User: What chemical problem does this site on an Escherichia coli LysR family transcriptional regulator pose for an antibody Fv?

Target: MMKIEPSILPSLAWFALIVRAGSFSIAASEMGITRAALSQNLKSLEERLNTKLIYRTTRNMSLTEEGQRLYEVLVSALGQIDDAL

Starting Fv: VH: EVQLQESGPSLVKPSQTLSLTCSVTGDSVSYGFWSWIRKFPGNKLEYMGYIFNPEDLFYHPSLKSRISITRDTSKNQYYLQLNSVTTEDTATYYCASDLKGVWGAGTTVTVSS VL: DIVLTQSPATLSVTPGDSVSLSCRASQSIKSFLHWYQQKSHESPRLLIKYASTLASGIPSRFSGSGSGTDFTLSINSVETEDFGMYFCQQSYDRNKTFGGGTKLEIK

Predicted structure:
């Protein structure tokens, strides 16, 4: 039985896109939304998970331990989905 | 298909800096987790660290004061620099794509006078 | 550091035998455990990711199970190309660690 609420899945996909892009500005542009909206969506995901996934600096973003762990498993899971389609 | 290949010296003198190159084909070093791992005589493996896109780094705590991992996206390469080596740094060094679980063939480096 | 303890250190078998290799973690790593095979003079090869997911291109005679602290790699009907070293690796934290390995050798 899946423990994750289905409603969180879009936010997980957005998180993966932010990390792949390496920049909130680039990810927001690719998704066609504002940087502020994307940042708020990430903040909401972090609140729902009760965990910090990304630290932002003036130059870059970096992953927390939890963020890296989540991102690595997401890449693997999304790859399996891609293989099935 | 991702392929990684290590290159660099096979012999380094104590107190010198060990410098290795990982050449990557079939994927871009611009994103993802690109790591260095070493295998000591006796088959013990140690994860040395990674460079992440965008340039976030992790280094093994015992190496943090003397290790550097960098990349050159135009050459699709990334690098290991280990300062002040001793005979205890003698090992086979591997580069790896953590996301793909793919490793290079490894290069043996001996630290000896 | 999260310590991974593999047992046995050496496992001598005849082709056709089925075997199980153990990896035990010093603390819960949930399912963040991966299995690699390394044959002489070759790069390590990913077999199983996240405890039980077969990596691409790996024969189905390999399987993994476990979660938390106790993990098993199973090889159903060992083939001659399966002899070599097997090690586990955790990715629960950034300071990734490896087990000491199990050598699978011909009896």
């Amino acid at each position: 039985m899946m423990k994750i609420e289905p409603s969180i899945l879009p936010s997980l996909a957005w998180f993966a896109l932010i990390v792949r892009a390496g920049s909130f500005s680039i990810a927001a542009s690719e998704m066609g939304i504002t940087r502020a909206a994307l940042s708020q969506n990430l903040k909401s995901l972090e609140e729902r998970l009760n965990t910090k996934l990304i630290y932002r600096t003036t130059r870059n973003m970096s992953l927390t331990e939890e963020g890296q762990r989540l991102y690595e498993v997401l890449v693997s899971a999304l790859g399996q989905i891609d293989d099935a389609l | 298909e991702v392929q990684l290949q290590e290159s660099g010296p096979s012999l380094v003198k104590p107190s010198q800096t060990l410098s290795l190159t990982c050449s990557v084909t079939g994927d871009s070093v611009s994103y993802g987790f690109w790591s260095w791992i070493r295998k000591f005589p006796g088959n013990k493996l140690e994860y040395m660290g990674y460079i992440f896109n965008p340039e976030d780094l992790f280094y093994h705590p015992s190496l943090k004061s003397r290790i550097s991992i960098t990349r050159d996206t135009s050459k699709n390469q990334y690098y290991l620099q280990l300062n002040s080596v001793t005979t205890e740094d003698t090992a086979t060094y591997y580069c790896a794509s953590d996301l793909k679980g793919v490793w290079g063939a490894g290069t043996t480096v001996t630290v000896s006078s | 550091d999260i310590v991974l303890t593999q047992s046995p250190a050496t496992l001598s078998v005849t082709p056709g035998d089925s075997v199980s290799l153990s990896c035990r973690a010093s603390q819960s790593i949930k399912s963040f455990l991966h299995w690699y095979q390394q044959k002489s003079h070759e790069s390590p090869r990913l077999l199983i990711k996240y405890a039980s997911t077969l990596a691409s291109g790996i024969p189905s005679r390999f399987s993994g199970s476990g979660s938390g602290t106790d993990f098993t790699l199973s090889i159903n009907s060992v083939e001659t190309e399966d002899f070599g070293m097997y090690f586990c690796q955790q990715s629960y934290d950034r300071n990734k660690t490896f087990g000491g390995g199990t050598k699978l050798e011909i009896k």

Expert: Its helices mix opposite charges with small hydrophobic patches, beside a strand with exposed backbone, so a binder must combine nonpolar packing with well-placed polar groups. All structures and binding effects here are computed, not measured. Numbering runs sequentially along each chain, and Fv residues are marked heavy or light.

User: Where does heavy D98E land relative to the starting design?

Expert: Below it in the predictions. Neither aspartate nor the longer glutamate at this CDR-H3 position touches the target steadily, so contacts don't explain the drop.

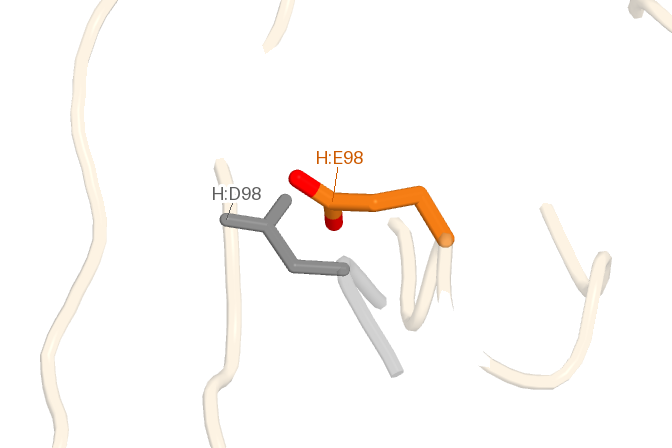
Heavy D98E, with no target residue near enough to draw; close-ups show old side chains gray, new ones orange and target residues blue. Dashes in these pictures mark polar contacts in a single prediction; the text goes by what most predictions agree on, which may be fewer bonds.

User: Would you keep or drop heavy F52H?

Expert: Drop it; predicted binding suffers badly. In CDR-H2, heavy Phe52 packs against the target's Val19 and Leu63, whereas the mutant has no reliable pose. A more polar ring may suit that patch poorly in these surroundings.

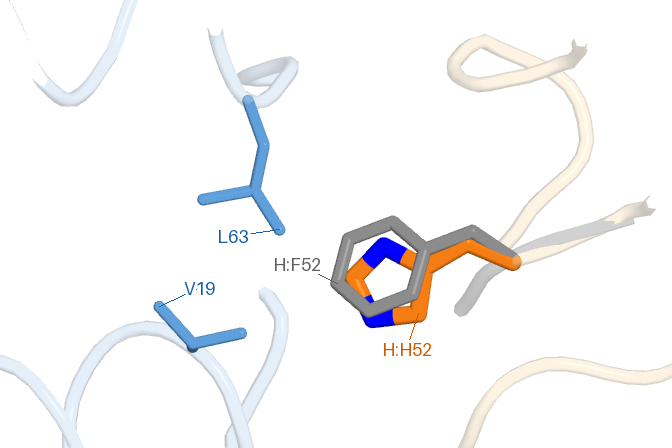
Heavy F52H laid onto the earlier pose, beside target Val19 and Leu63.

User: Does light F32W reduce binding?

Expert: Yes, sharply, in the model. Light Phe32 in CDR-L1 rests on target Arg69 and Val73. Tryptophan leaves the placement uncertain, perhaps because its larger ring crowds the helix.

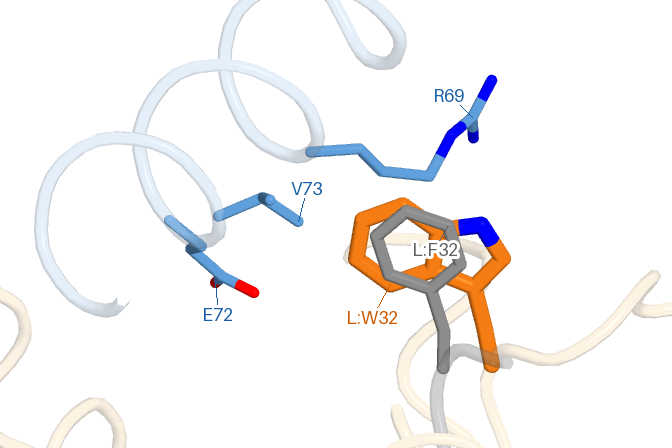
Light F32W with target Arg69, Glu72 and Val73.

User: Is the interaction likely to be reinforced by heavy F33L/heavy F52L/light Y92Q?

Expert: No, it is predicted to be severely undermined. Heavy Phe33 in CDR-H1 covers target Leu63, Gln68, Tyr71 and Glu72, heavy Phe52 adjoins it at Leu63, and light Tyr92 in CDR-L3 lies against target Arg69. No dependable pose remains. Losing aromatic surface is a plausible cause, but no single replacement can be blamed.

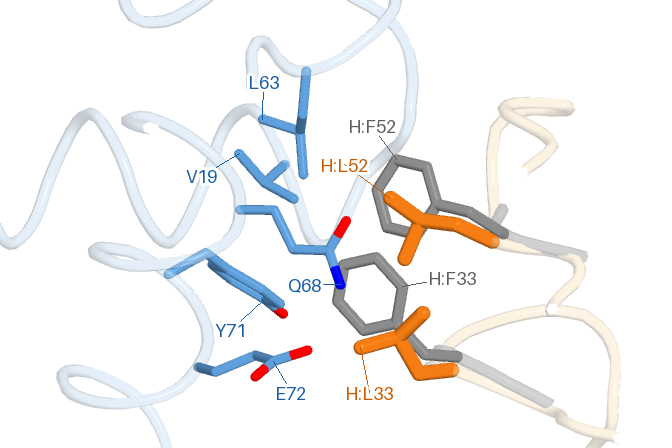
Heavy F33L/F52L laid onto the earlier pose, with target Val19, Leu63, Gln68, Tyr71 and Glu72.

User: Would you expect heavy P54T/heavy L99K/light S91N to destabilise the complex?

Expert: Yes, the model suggests a large destabilisation. Heavy Pro54 meets target Gly22, heavy Leu99 in CDR-H3 packs against target Glu72 and Val75, and light Ser91 grazes target Arg69 and Glu72. The mutant cannot be placed reliably. A loosened loop or a charge beside valine could each contribute.

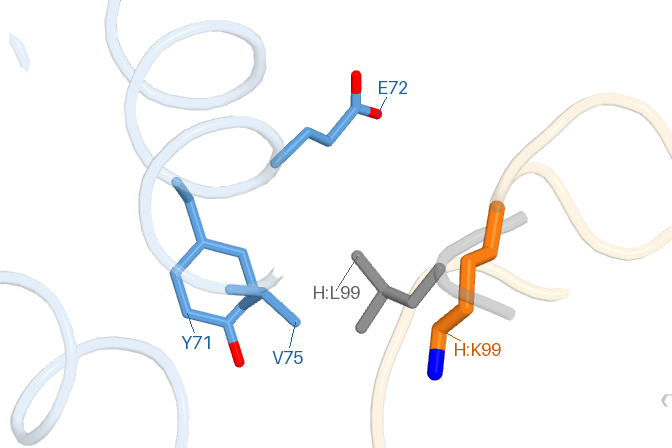
Heavy L99K with target Tyr71, Glu72 and Val75.

User: Is heavy Y31N/light Y92D/light D93E harmful or helpful?

Expert: Neither; it is predicted to be roughly neutral, so the lead stays. Light Asp92 keeps the backbone hydrogen bond to target Arg69 and trades packing for a salt bridge, while light 93 still only brushes target Glu65. However, heavy Asn31 gives up tyrosine's hydrogen bond and packing with target Arg20, and light Lys30 comes close to the like-charged Arg69. Heavy Tyr50 also loses target Gln68, and light Tyr50 stops packing on target Ser76. Gains and losses may cancel.

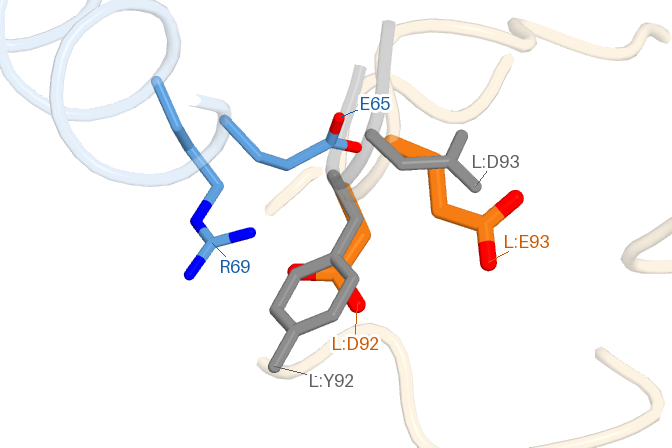
Light Y92D/D93E with target Glu65 and Arg69.

User: Where does light Y50V land against the current lead?

Expert: Below it, by prediction. Light Tyr50 in CDR-L2 hydrogen-bonds to the backbone of target Glu72 and Val73 and packs against Val73 and Ser76. Valine lacks both the reach and the hydroxyl, which may explain its uncertain pose.

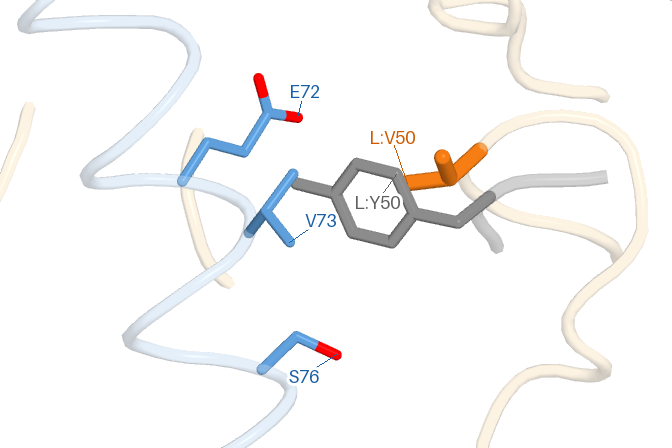
Light Y50V with target Glu72, Val73 and Ser76.

User: Keep or drop heavy L99W?

Expert: Drop it; modelled binding suffers greatly. Leucine fits against target Glu72 and Val75, while tryptophan gives no trustworthy pose. The space may need a nonpolar side chain of moderate size.

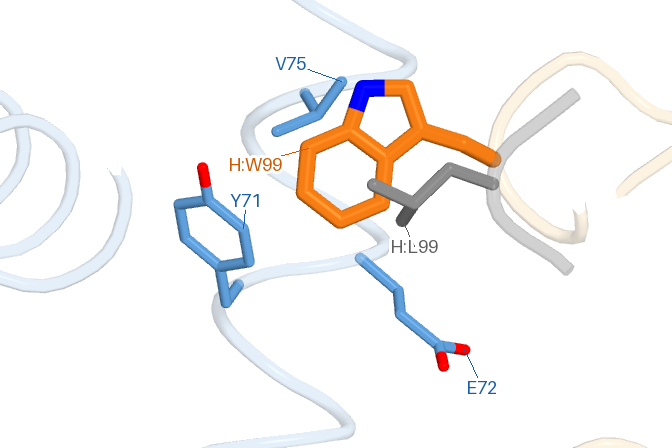
Heavy L99W with target Tyr71, Glu72 and Val75.

User: Does light Y92L reduce binding?

Expert: Yes, a large reduction is predicted. Tyrosine packs along target Arg69 and hydrogen-bonds to it through its own backbone; with leucine, the pose is unresolved. Lost ring packing may matter, though the aspartate mutant held up without a ring.

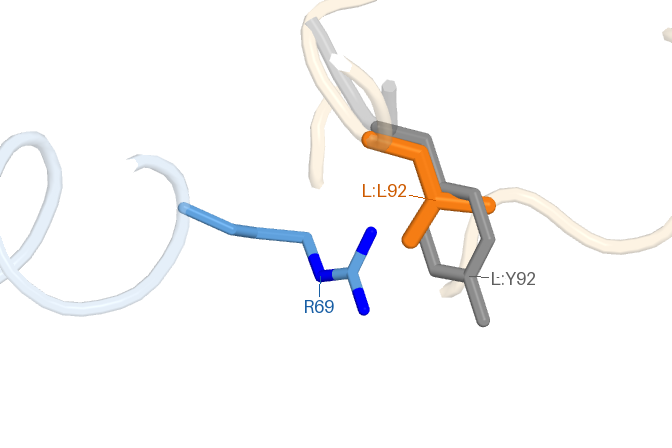
Light Y92L laid onto the earlier pose, beside target Arg69.

User: Is heavy Y31R/light T53R/light D93S likely to reinforce the interaction?

Expert: Yes, reinforcement is predicted, and this becomes the current lead. In CDR-L2, light Thr53 only skims target Gln80, whereas the longer arginine packs against it and hydrogen-bonds to both it and target Ser76. Light Ser93 removes a negative charge near target Glu65 and hydrogen-bonds to it. Heavy Arg31 still packs against target Arg20, but trades a hydrogen bond for like-charge proximity. The light-chain gains may outweigh that, though none is tested alone.

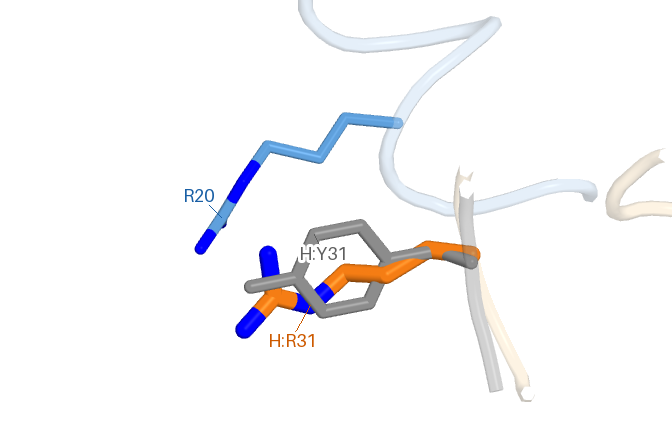
Heavy Y31R with target Arg20.

User: Would you expect heavy S30T to destabilise the complex?

Expert: No, the complex is predicted to be stabilised, and the replacement carries forward. Neither residue at this CDR-H1 position makes lasting target contact, so the gain is unexplained.

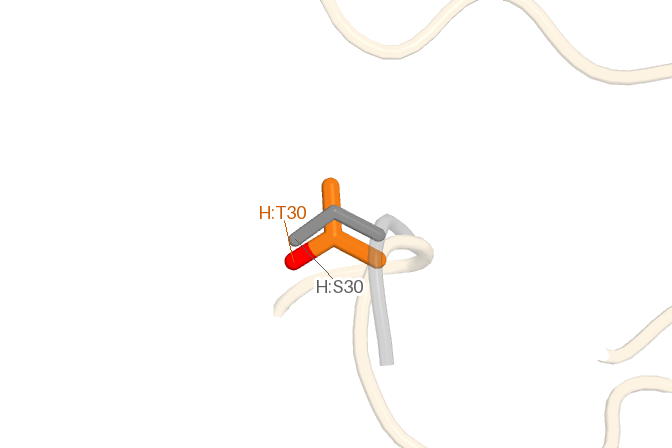
Heavy S30T, with no target residue within drawing range.

User: Is heavy L99G/light Y50R/light R94Y harmful or helpful?

Expert: Very harmful in the predictions, with no credible pose. Glycine removes heavy Leu99's packing side chain, and arginine displaces the light Tyr50 ring from target Val73. Light Arg94 in CDR-L3 hydrogen-bonds to the backbone of target Leu63 and, through its own backbone, to target Glu65; tyrosine may not reproduce that arrangement. These effects cannot be separated.

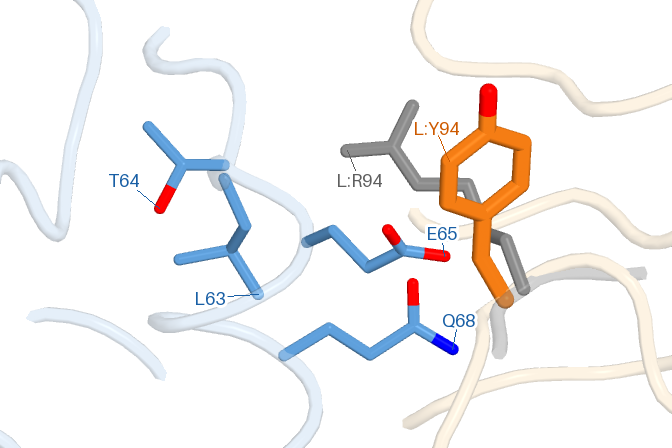
Light R94Y laid onto the earlier pose, with target Leu63, Thr64, Glu65 and Gln68.

User: Where does heavy Y50F land relative to the current lead?

Expert: Above it in the model, so it takes over. This CDR-H2 ring still packs against target Gln68 but loses its hydrogen bond there. The hydroxyl may not repay the cost of shedding water.

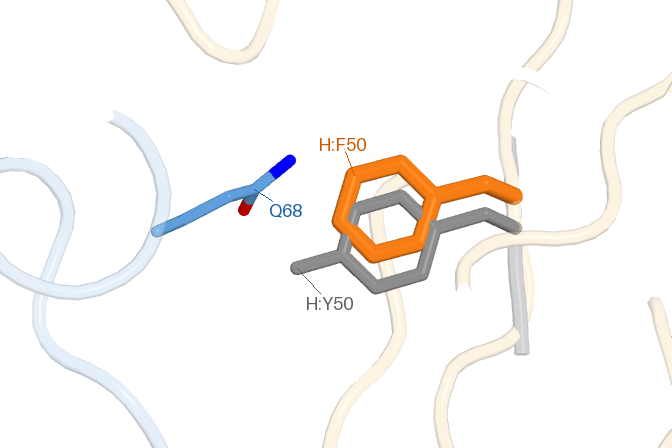
Heavy Y50F with target Gln68.

User: Would you keep or drop heavy F52H/heavy N53T/light S91K?

Expert: Keep it as the current lead; predicted binding improves. Heavy His52 gives up target Leu63 but stays against target Val19 and hydrogen-bonds to its backbone. Heavy 53 moves from target Asn60 and the Met61 backbone to pack on target Gly22. Light Lys91 only grazes target Arg69 and Glu72, and light Ser93 loses its bond to target Glu65. Since F52H alone fares badly in the starting design, histidine's fit probably depends on the surrounding replacements.

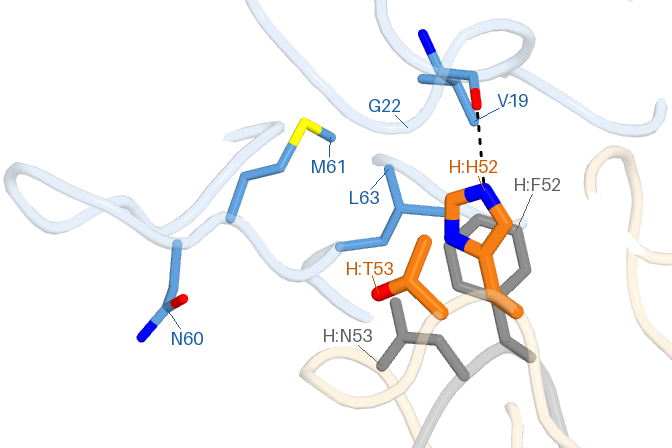
Heavy F52H/N53T with target Val19, Gly22, Asn60, Met61 and Leu63.

User: Does heavy E55T/heavy D56S/light Y92L reduce binding?

Expert: Yes, a reduction is predicted, so the lead stands. Heavy Thr55 still packs against target Asn60 and adds a hydrogen bond to the target's Met61 backbone. Heavy Ser56 retains aspartate's contacts with target Ser62 and the Leu63 backbone, and light Leu92 retains tyrosine's with target Arg69. The contacts don't account for the decline, although Y92L also loses on its own.

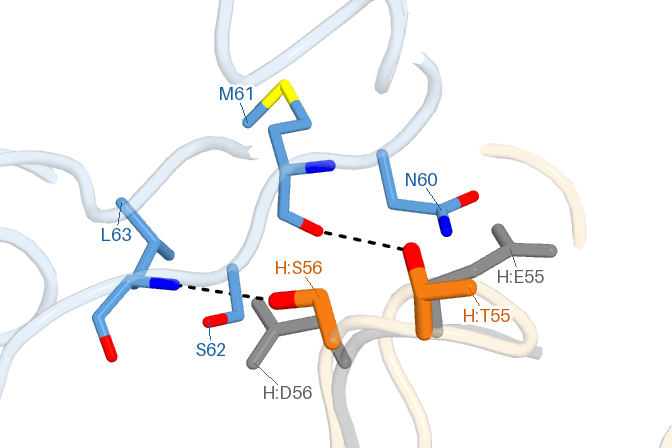
Heavy D56S/E55T with target Asn60, Met61, Ser62 and Leu63.

User: Which design is best overall?

Expert: The one carrying heavy S30T/Y31R/Y50F/F52H/N53T and light T53R/S91K/D93S. It is predicted to bind far better than the start, with a confidently modelled interface.

Final Fv: VH: EVQLQESGPSLVKPSQTLSLTCSVTGDSVTRGFWSWIRKFPGNKLEYMGFIHTPEDLFYHPSLKSRISITRDTSKNQYYLQLNSVTTEDTATYYCASDLKGVWGAGTTVTVSS VL: DIVLTQSPATLSVTPGDSVSLSCRASQSIKSFLHWYQQKSHESPRLLIKYASRLASGIPSRFSGSGSGTDFTLSINSVETEDFGMYFCQQKYSRNKTFGGGTKLEIK

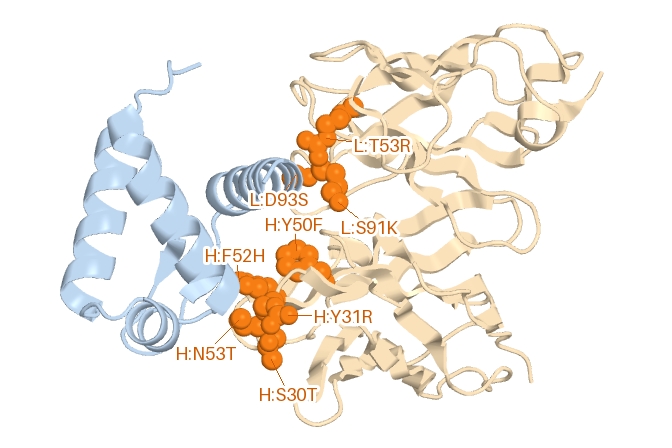
The final complex, target pale blue and binder pale orange, with side chains that differ from the start as orange spheres.

User: What does this target want from a binder?

Expert: The predictions favor rings along the helix running from target Glu65 to Gln80: heavy Phe33 and Phe50 around Gln68, light Phe32 and Tyr92 at Arg69, and light Tyr50 on Val73, bonding to the Glu72 backbone. Target Glu72 also takes packing from a mid-sized heavy Leu99 and a salt bridge from light Lys96.

Around that core, the favored design has polar partners: light Arg53 for target Ser76 and Gln80, light Arg94 for target Glu65 and Gln68, and heavy Asp56 for the target's Leu63 backbone. Heavy His52 suits target Val19, but only alongside other replacements.

The predictions argue against tryptophan at light 32 or heavy 99, valine at light 50, leucine at light 92 and glutamate at heavy 98. They also caution against stripping several rings at once, or assuming that an extra hydrogen bond always helps.